# Reshaping an antibody against an Oscillospiraceae protein

Our target was a large polyvalent protein associated domain-containing protein from Oscillospiraceae, possibly just one domain of it.

Target sequence: MEKAKTYQVEGATLTIPLQYDQKTGKYMEVYPDFLEHPIYTPEGHPIMLTLEDACAFGEERSAGEGLIDCGSCRFYRPFSNTLIGVCGHEKNRKA

Starting antibody Fv: VH: QVKLQQSGAEFVKAGASVKLSCKTSGYRSAFGLTHWVKQSPGQGLEWIGEINAFNGNINYNQKFKGKATLTVDKSSSTAYMHLNSLTSEDSAVYYCTSQSPYDISWGQGTTVTVSS VL: DIELTQSPLSLPVSLGDQASISCTSSQSYVDSDGYSYIHWYLQKPGQSPKLLIYTVSKLASGVPDRFSGSGSGTDFTLKISRVEAADLGIYFCSQETLLELTFGGGTKLEIK

Structure prediction before any mutation:
């Protein structure tokens, strides 16, 4: 029984724990708090949850679409059909 | 929305040190990049430096390297600036700023008065 | 290091006048996203600076449209179409880059 799922996100290896949910009968991904414990790609870009609140440098993707979270930010690169992605803003890159 | 609350006025003797604080409130990700700015009478605004609470990056104005030290405490959303070896030329109002989408917020300022 | 030069240093006006304030940068800087991060602030006596214009020409929330910003390269301008008493104070421009933030020397808008 596998208890984790491994992703390759722009060169970073993420191991995401799975927790059994008895109501659905399925294993559910339990994402860590990337703000408290940041994980960076090799180029220094942070991994972020799609639903994480917009940061200081966020910008909407198109005028009038709004900015509420990383998923709605023009600098965010979503990873496939997951709830994670990469923030591409240079101010958030680890030096 | 985003609010910055700075520590109270400081009245200190030359040669002493002071540590100023800047607490950011609002939403969690608003505490990201803090700038510190000096305003002396008749000298306008001077950028001291910046600190990114998320990734720990710090950039100083060359003029203030060795004078100012910037730190953050992420758990309390508070940025700090330590000023050492104070002289009368350090007497000024010191501001912190915090950037949010489509806005830049300023704290109320902390007056530092250095006496000989 | 980038230097910003504001002119004029003092701008005496009558209420209702048009006003124009210049900010000239020693170096042209356009960020990798194509924007110049030039901002304008107003500081009234006893108060902190308040944002008026960000990214050259964008109005901050709650700022009336009699304020406008323009410019490119090294030359940027703040305009006020009709000065009101609430507009009096010291105006600063700033330029933000990846590594530093620079302020202009200020322009005092005051009554003749």
């Amino acid at each position: 029984m596998e208890k984790a799922k491994t992703y390759q996100v722009e060169g970073a290896t993420l191991t995401i724990p799975l927790q059994y949910d008895q109501k659905t009968g399925k294993y559910m991904e339990v994402y860590p708090d990337f703000l408290e414990h940041p994980i960076y790609t090799p180029e220094g870009h942070p991994i972020m949850l799609t639903l994480e609140d917009a940061c200081a440098f966020g910008e909407e993707r198109s005028a009038g679409e709004g900015l509420i979270d990383c998923g709605s930010c023009r600098f965010y690169r979503p990873f496939s059909n997951t709830l994670i992605g990469v923030c591409g803003h240079e101010k958030n890159r680890k030096a | 929305q985003v609010k910055l609350q700075q520590s109270g006025a400081e009245f200190v003797k030359a040669g002493a040190s002071v540590k100023l604080s800047c607490k950011t409130s609002g939403y969690r990700s608003a505490f990201g990049l803090t700038h510190w700015v000096k305003q002396s009478p008749g000298q306008g605004l001077e950028w001291i430096g910046e600190i990114n609470a998320f990734n720990g990056n710090i950039n100083y104005n060359q003029k203030f390297k060795g004078k100012a030290t910037l730190t953050v405490d992420k758990s309390s959303s508070t940025a700090y600036m330590h000023l050492n070896s104070l002289t009368s030329e350090d007497s000024a109002v010191y501001y912190c700023t915090s950037q949010s989408p489509y806005d830049i917020s300023w704290g109320q300022g902390t007056t530092v008065t250095v006496s000989s | 290091d980038i230097e910003l030069t504001q002119s004029p240093l003092s701008l005496p006006v009558s209420l209702g006048d048009q006003a124009s304030i210049s900010c000239t940068s020693s170096q042209s800087y356009v960020d990798s996203d194509g924007y110049s991060y030039i901002h304008w602030y107003l500081q009234k006596p006893g108060q902190s600076p308040k944002l008026l214009i960000y990214t050259v020409s964008k109005l901050a929330s709650g700022v009336p449209d009699r304020f406008s910003g323009s410019g490119s390269g090294t030359d940027f301008t703040l305009k006020i179409s009709r000065v009101e008493a609430a507009d009096l104070g010291i105006y600063f421009c700033s330029q933000e880059t990846l590594l530093e933030l620079t302020f202009g020397g200020g322009t005092k808008l005051e009554i003749k």

The site was mostly loops. Heavy-chain CDR-H1 met the target's D33, L35 and the stretch from E52 to F57, CDR-H2 reached P38, P46, K91 and R93, and light-chain CDR-L3 also approached K91. Numbering runs sequentially along each chain. Nothing here was measured experimentally; both structures and binding effects are computed predictions.

## Heavy-chain F to L at position 54

What happened to predicted binding with F to L at position 54 was that it went up. Leucine kept the ring's contacts with the target's L35, P38 and P46 and added N92, while heavy-chain N52 gained a hydrogen bond to N92. A smaller hydrophobic group probably let the loop settle better. We carried it forward.

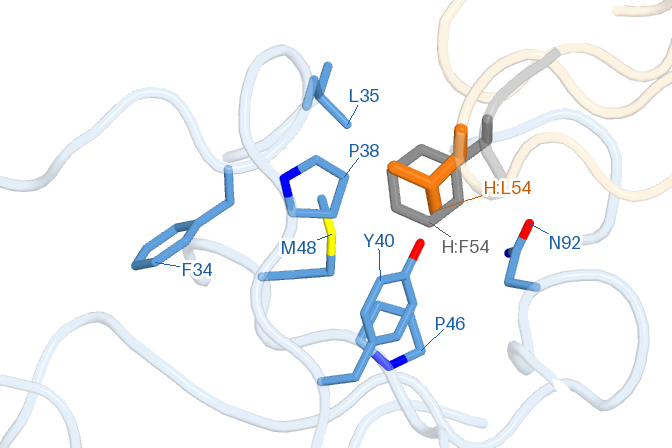
Heavy-chain F54L near L35, P38, P46 and N92, with the old side chain gray, the new one orange and target residues blue. Only one of the repeated predictions is pictured each time, with dashes for its possible hydrogen bonds; the text counts only contacts that most of the models share.

## Heavy-chain N to Y at position 55; light-chain Y to N at 37 and T to R at 97

With these replacements installed, the antibody was predicted to be a far inferior binder, and no reliable pose emerged. Heavy-chain N55 had hydrogen-bonded to the target backbone from K91 to R93, light-chain T97 had bonded to K91, and light-chain Y37 had only grazed E59. We could not divide the blame.

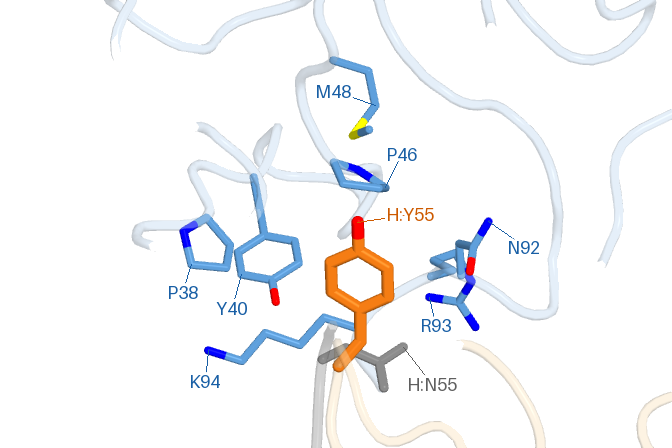
Heavy-chain N55Y near the target's Y40, N92, R93 and K94.

## Heavy-chain A to S at position 30

A to S at position 30, compared with the best design so far, was predicted to preserve affinity. Alanine had brushed the target's L35, serine found no lasting partner, and heavy-chain K74 lost its bond to L35's backbone. Alanine stayed.

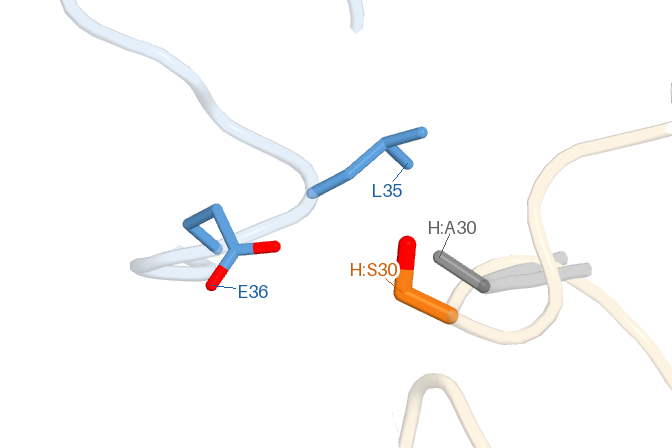
Heavy-chain A30S beside the target's L35 and E36.

## Heavy-chain R to T at position 28 and Q to V at 99; light-chain T to Y at 97

Predicted binding fell sharply with this trio, leaving no dependable pose. Heavy-chain R28 had formed a salt bridge with the target's D33 and lain against L35, heavy-chain Q99 had touched A56, and light-chain T97 had bonded to K91. Threonine cannot supply that salt bridge, but any of the replacements could have contributed.

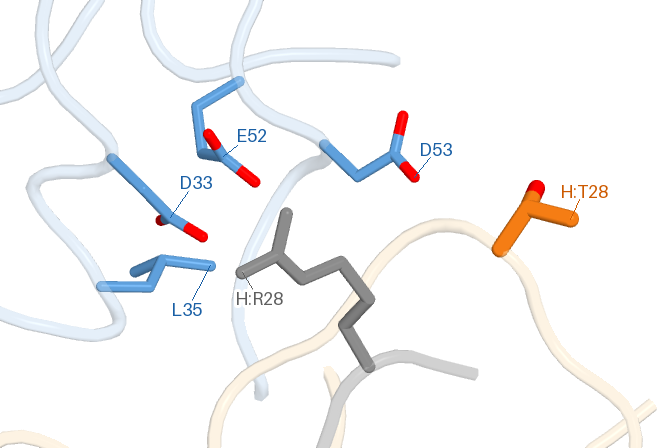
Heavy-chain R28T laid onto the earlier design's pose, near the target's D33, L35, E52 and D53.

## Light-chain T to R at position 97

With T to R at position 97 installed alone, the model gave an inferior binder. The backbone hydrogen bond to the target's K91 gave way to a glancing contact, and light-chain L98 lost contact with E90. Perhaps the new side chain disturbed the loop.

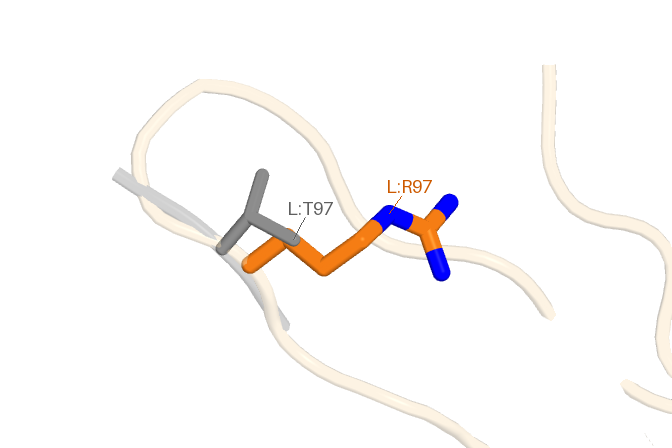
Light-chain T97R, with no target residue close enough to draw.

## Light-chain T to I at position 97

T to I at position 97 was predicted to reduce affinity greatly, and the complex could not be placed with confidence. Threonine had bonded to the target's K91 through its backbone, which isoleucine shares, so contacts alone do not explain this. A small polar side chain may support the loop's shape.

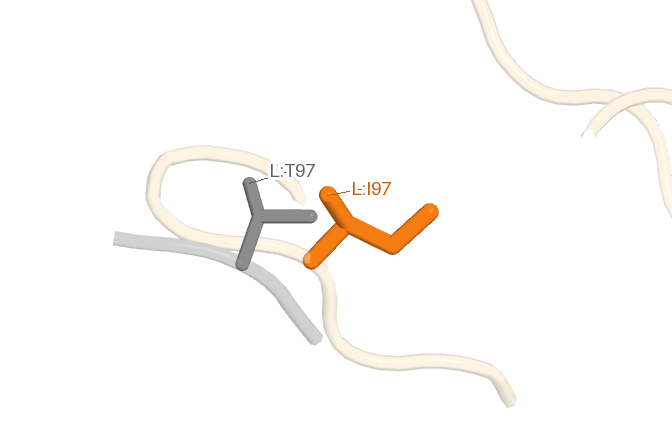
Light-chain T97I, with no target residue within drawing range.

## Light-chain D to R at position 31

With D to R at position 31, computed binding went up. Aspartate had no stable contact, whereas arginine lay against the target's K91. Contact between their long chains may have outweighed the like charges and the loss of light-chain T97's bond to K91. This became the best design so far.

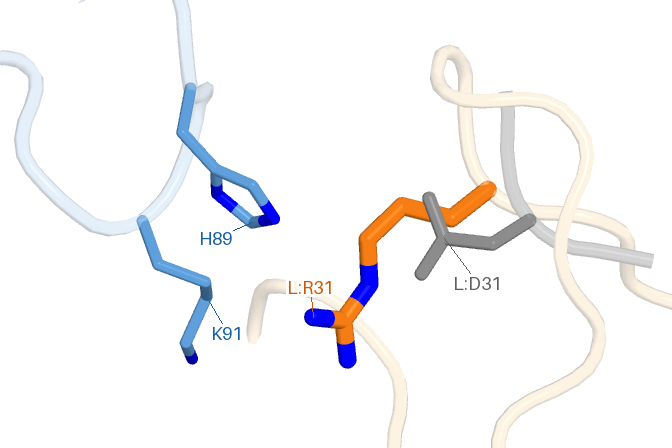
Light-chain D31R beside the target's H89 and K91.

## Heavy-chain D to T at position 103

With D to T at position 103 installed, we had a roughly equivalent binder in the predictions. Neither side chain engaged the target steadily. Contacts appeared elsewhere, including a hydrogen bond from light-chain S32 to the target's E59, but brought no clear advantage. We kept aspartate.

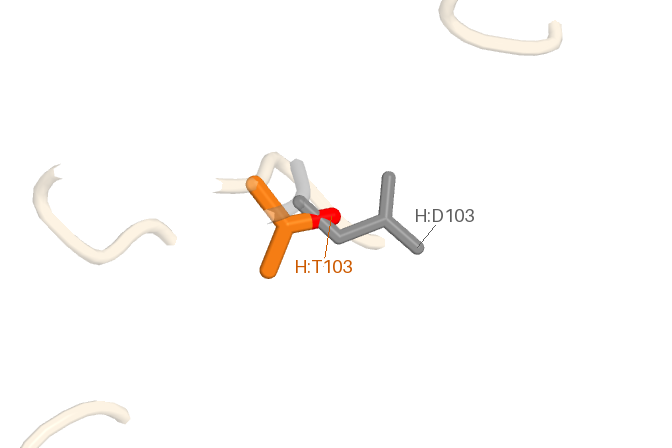
Heavy-chain D103T, with the old binder laid onto the new pose and no target residue close enough to draw.

## Heavy-chain N to T at position 55

N to T at position 55 was predicted to reduce affinity. Threonine rested against the target's Y40, N92 and K94 but lost asparagine's hydrogen bonds to the backbone of K91, N92 and R93. The amide's reach and bonding geometry apparently mattered more than simple contact. Asparagine stayed.

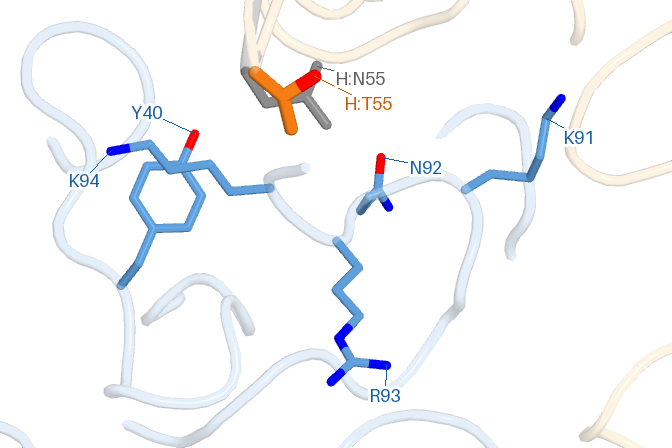
Heavy-chain N55T near the target's Y40 and K91 through K94.

## Heavy-chain A to S at position 30, F to R at 31 and S to V at 100

What happened to modelled binding with this combination was that it rose. Heavy-chain F31 had touched the target's L35, M48 and C55. Arginine kept L35 and C55, reached the acidic E52 and D53, and hydrogen-bonded to the backbones of D53 and A56. Heavy-chain L54 picked up M48 and S30 now met L35, while V100, like the serine before it, only skimmed A56.

Arginine's long chain and positive tip plausibly suited this mixed hydrophobic and acidic patch, but no variant isolated it. All three replacements went forward.

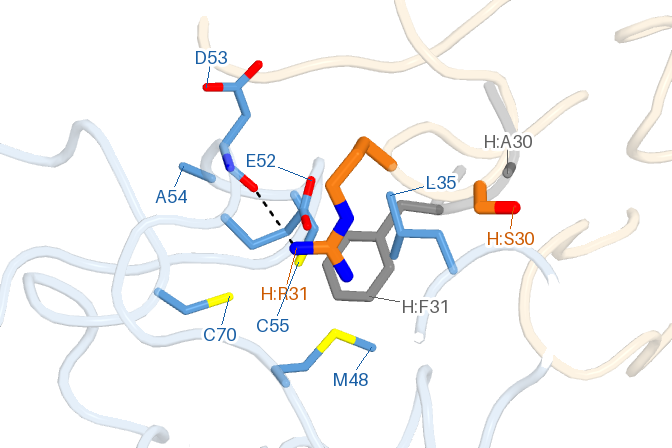
Heavy-chain F31R and A30S near the target's L35, M48, E52, D53 and C55.

## Heavy-chain L to S at position 33

With L to S at position 33 installed, the antibody was expected to be a much poorer binder. Serine still touched the target's F57, but the pose shifted, and heavy-chain R28 lost both D33 and L35. Leucine's hydrophobic bulk against that ring may have held the antibody in register.

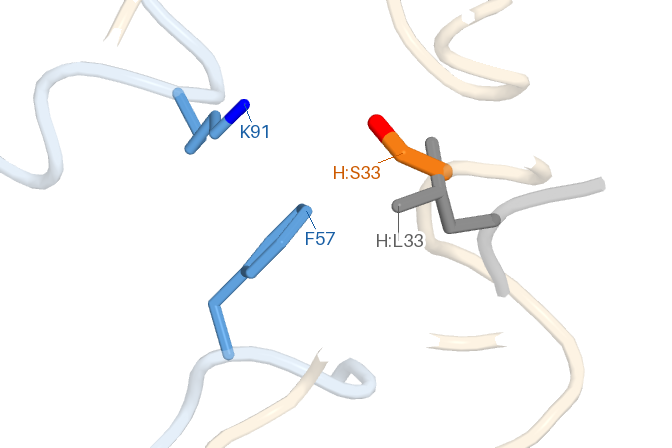
Heavy-chain L33S near the target's F57 and K91.

## Heavy-chain R to W at position 31, N to T at 52 and N to S at 55

These replacements together were predicted to reduce affinity severely. Tryptophan kept the bond to the target's D53 backbone and reached M48, but gave up E52 and A56. Heavy-chain T52 traded bonds to K91 and N92 for contact with F57, and S55 only grazed the stretch asparagine had bonded to. The combined loss of hydrogen bonds was a likely cause.

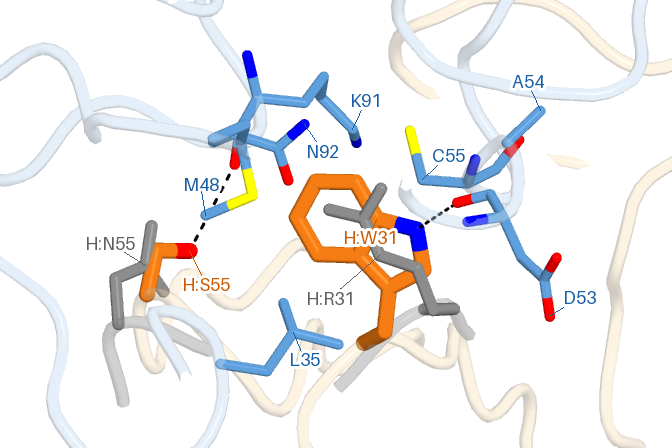
Heavy-chain R31W and N55S near the target's L35, M48, D53, K91 and N92.

## Heavy-chain L to R at position 33

Predicted binding dropped steeply with L to R at position 33. Arginine left the target's F57 and, in a different pose, formed a salt bridge with D53 and a hydrogen bond to I68's backbone. As with serine, removing the hydrophobic side chain seemed to unseat the antibody, so leucine remained.

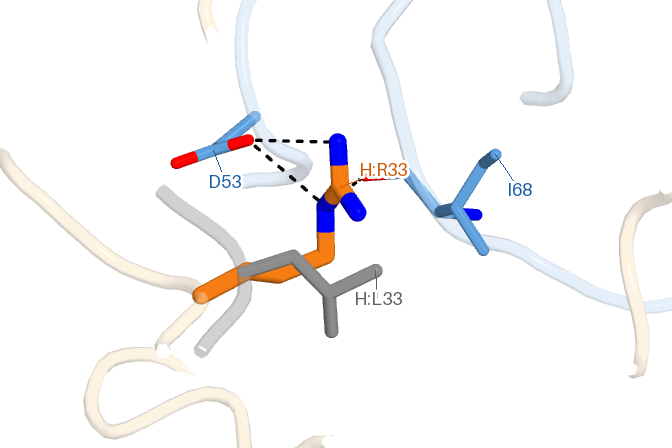
Heavy-chain L33R near the target's D53 and I68, with the old binder laid onto the new pose.

## Heavy-chain N to Y at position 52, N to T at 55 and Y to R at 102

With this set installed, the prediction was an inferior binder. Heavy-chain Y52 touched the target's F57 and kept a bond to N92, but lost the one to K91's backbone. Heavy-chain T55 merely rested on N92, and position 102 only brushed L67 either way. Threonine at 55 had already hurt alone, making it a reasonable suspect.

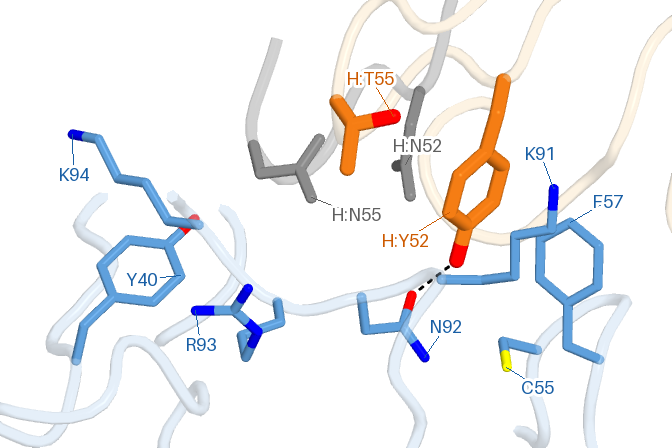
Heavy-chain N55T and N52Y near the target's F57, K91, N92 and R93.

## Heavy-chain S to I at position 29

S to I at position 29, compared with the best design so far, was predicted to enhance affinity. Neither residue held a steady target contact. Yet heavy-chain Y27 gained contact with the target's D53, and heavy-chain P101 and Y102 with L67. The effect was presumably indirect, perhaps through a better-supported CDR-H1. We kept isoleucine.

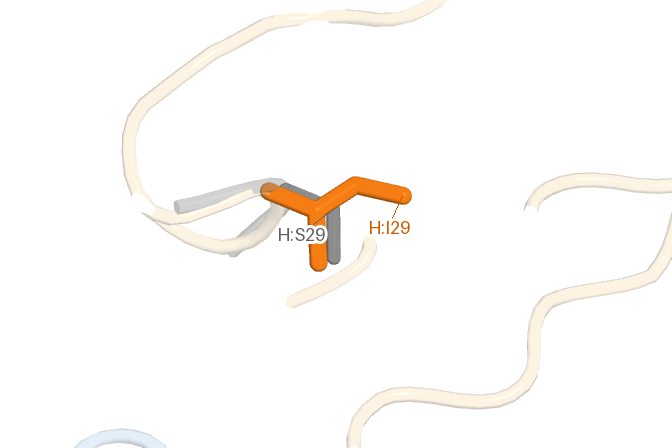
Heavy-chain S29I, with no target residue near enough to show.

## Heavy-chain Y to R at position 102

With Y to R at position 102, computed binding stayed about level. Arginine kept the hydrogen bond to the target's L67 backbone but not the ring's packing against L67, suggesting that this packing was dispensable. Tyrosine stayed.

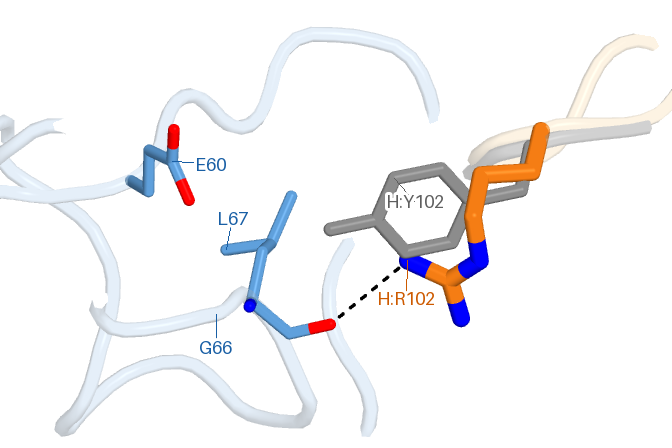
Heavy-chain Y102R near the target's E60, G66 and L67.

## Heavy-chain S to T at position 30 and G to E at 32; light-chain D to L at 33

With these installed, the antibody was modelled as a weaker binder. Heavy-chain T30 kept the target's L35, and E32, like glycine, hardly reached A56. Light-chain L33 moved from E59 to E60 and S62, removing a like-charge pairing, while heavy-chain K74 lost its packing against E36. Losing glycine's flexibility may have hurt, but the contacts did not settle it.

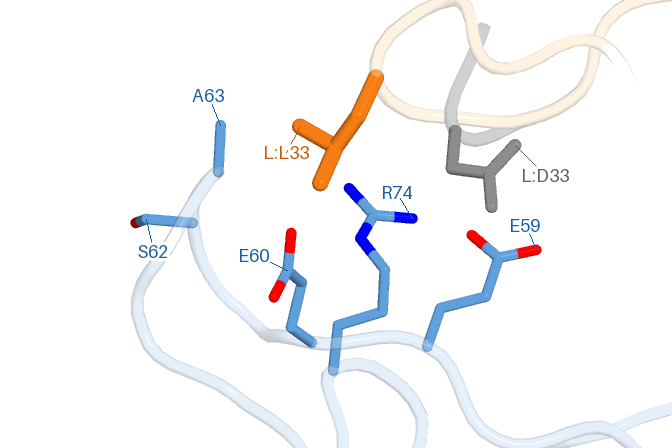
Light-chain D33L near the target's E59, E60, S62 and R74.

## The resulting design and its target

The best design overall carried heavy-chain S to I at position 29, A to S at 30, F to R at 31, F to L at 54 and S to V at 100, plus light-chain D to R at 31. It was predicted to bind far better than the start, with a confidently modelled interface.

Final sequences: VH: QVKLQQSGAEFVKAGASVKLSCKTSGYRISRGLTHWVKQSPGQGLEWIGEINALNGNINYNQKFKGKATLTVDKSSSTAYMHLNSLTSEDSAVYYCTSQVPYDISWGQGTTVTVSS VL: DIELTQSPLSLPVSLGDQASISCTSSQSYVRSDGYSYIHWYLQKPGQSPKLLIYTVSKLASGVPDRFSGSGSGTDFTLKISRVEAADLGIYFCSQETLLELTFGGGTKLEIK

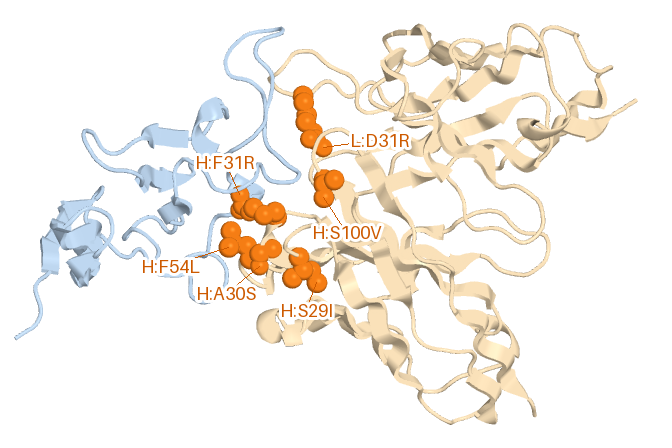
The whole final complex, with the target pale blue, the binder pale orange and side chains that differ from the start as orange spheres.

So what did this target want? The predictions favored heavy-chain leucines at 33, against the target's F57, and at 54, against L35, P38, P46 and M48. They favored heavy-chain asparagine at 55, bonding to the backbone from K91 to R93 alongside N52 and N57. The best design also placed heavy-chain arginines at 28 and 31 by the acidic D33, E52 and D53, though neither was tested alone, and met K91 with heavy-chain E50 and light-chain L98.

Less obviously, the predictions favored light-chain arginine at 31 and heavy-chain isoleucine at 29, while heavy-chain 102 and 103 tolerated the replacements tried. They argued against polar or charged residues at heavy-chain 33, trading heavy-chain N55's hydrogen bonds for packing, and enlarging light-chain T97.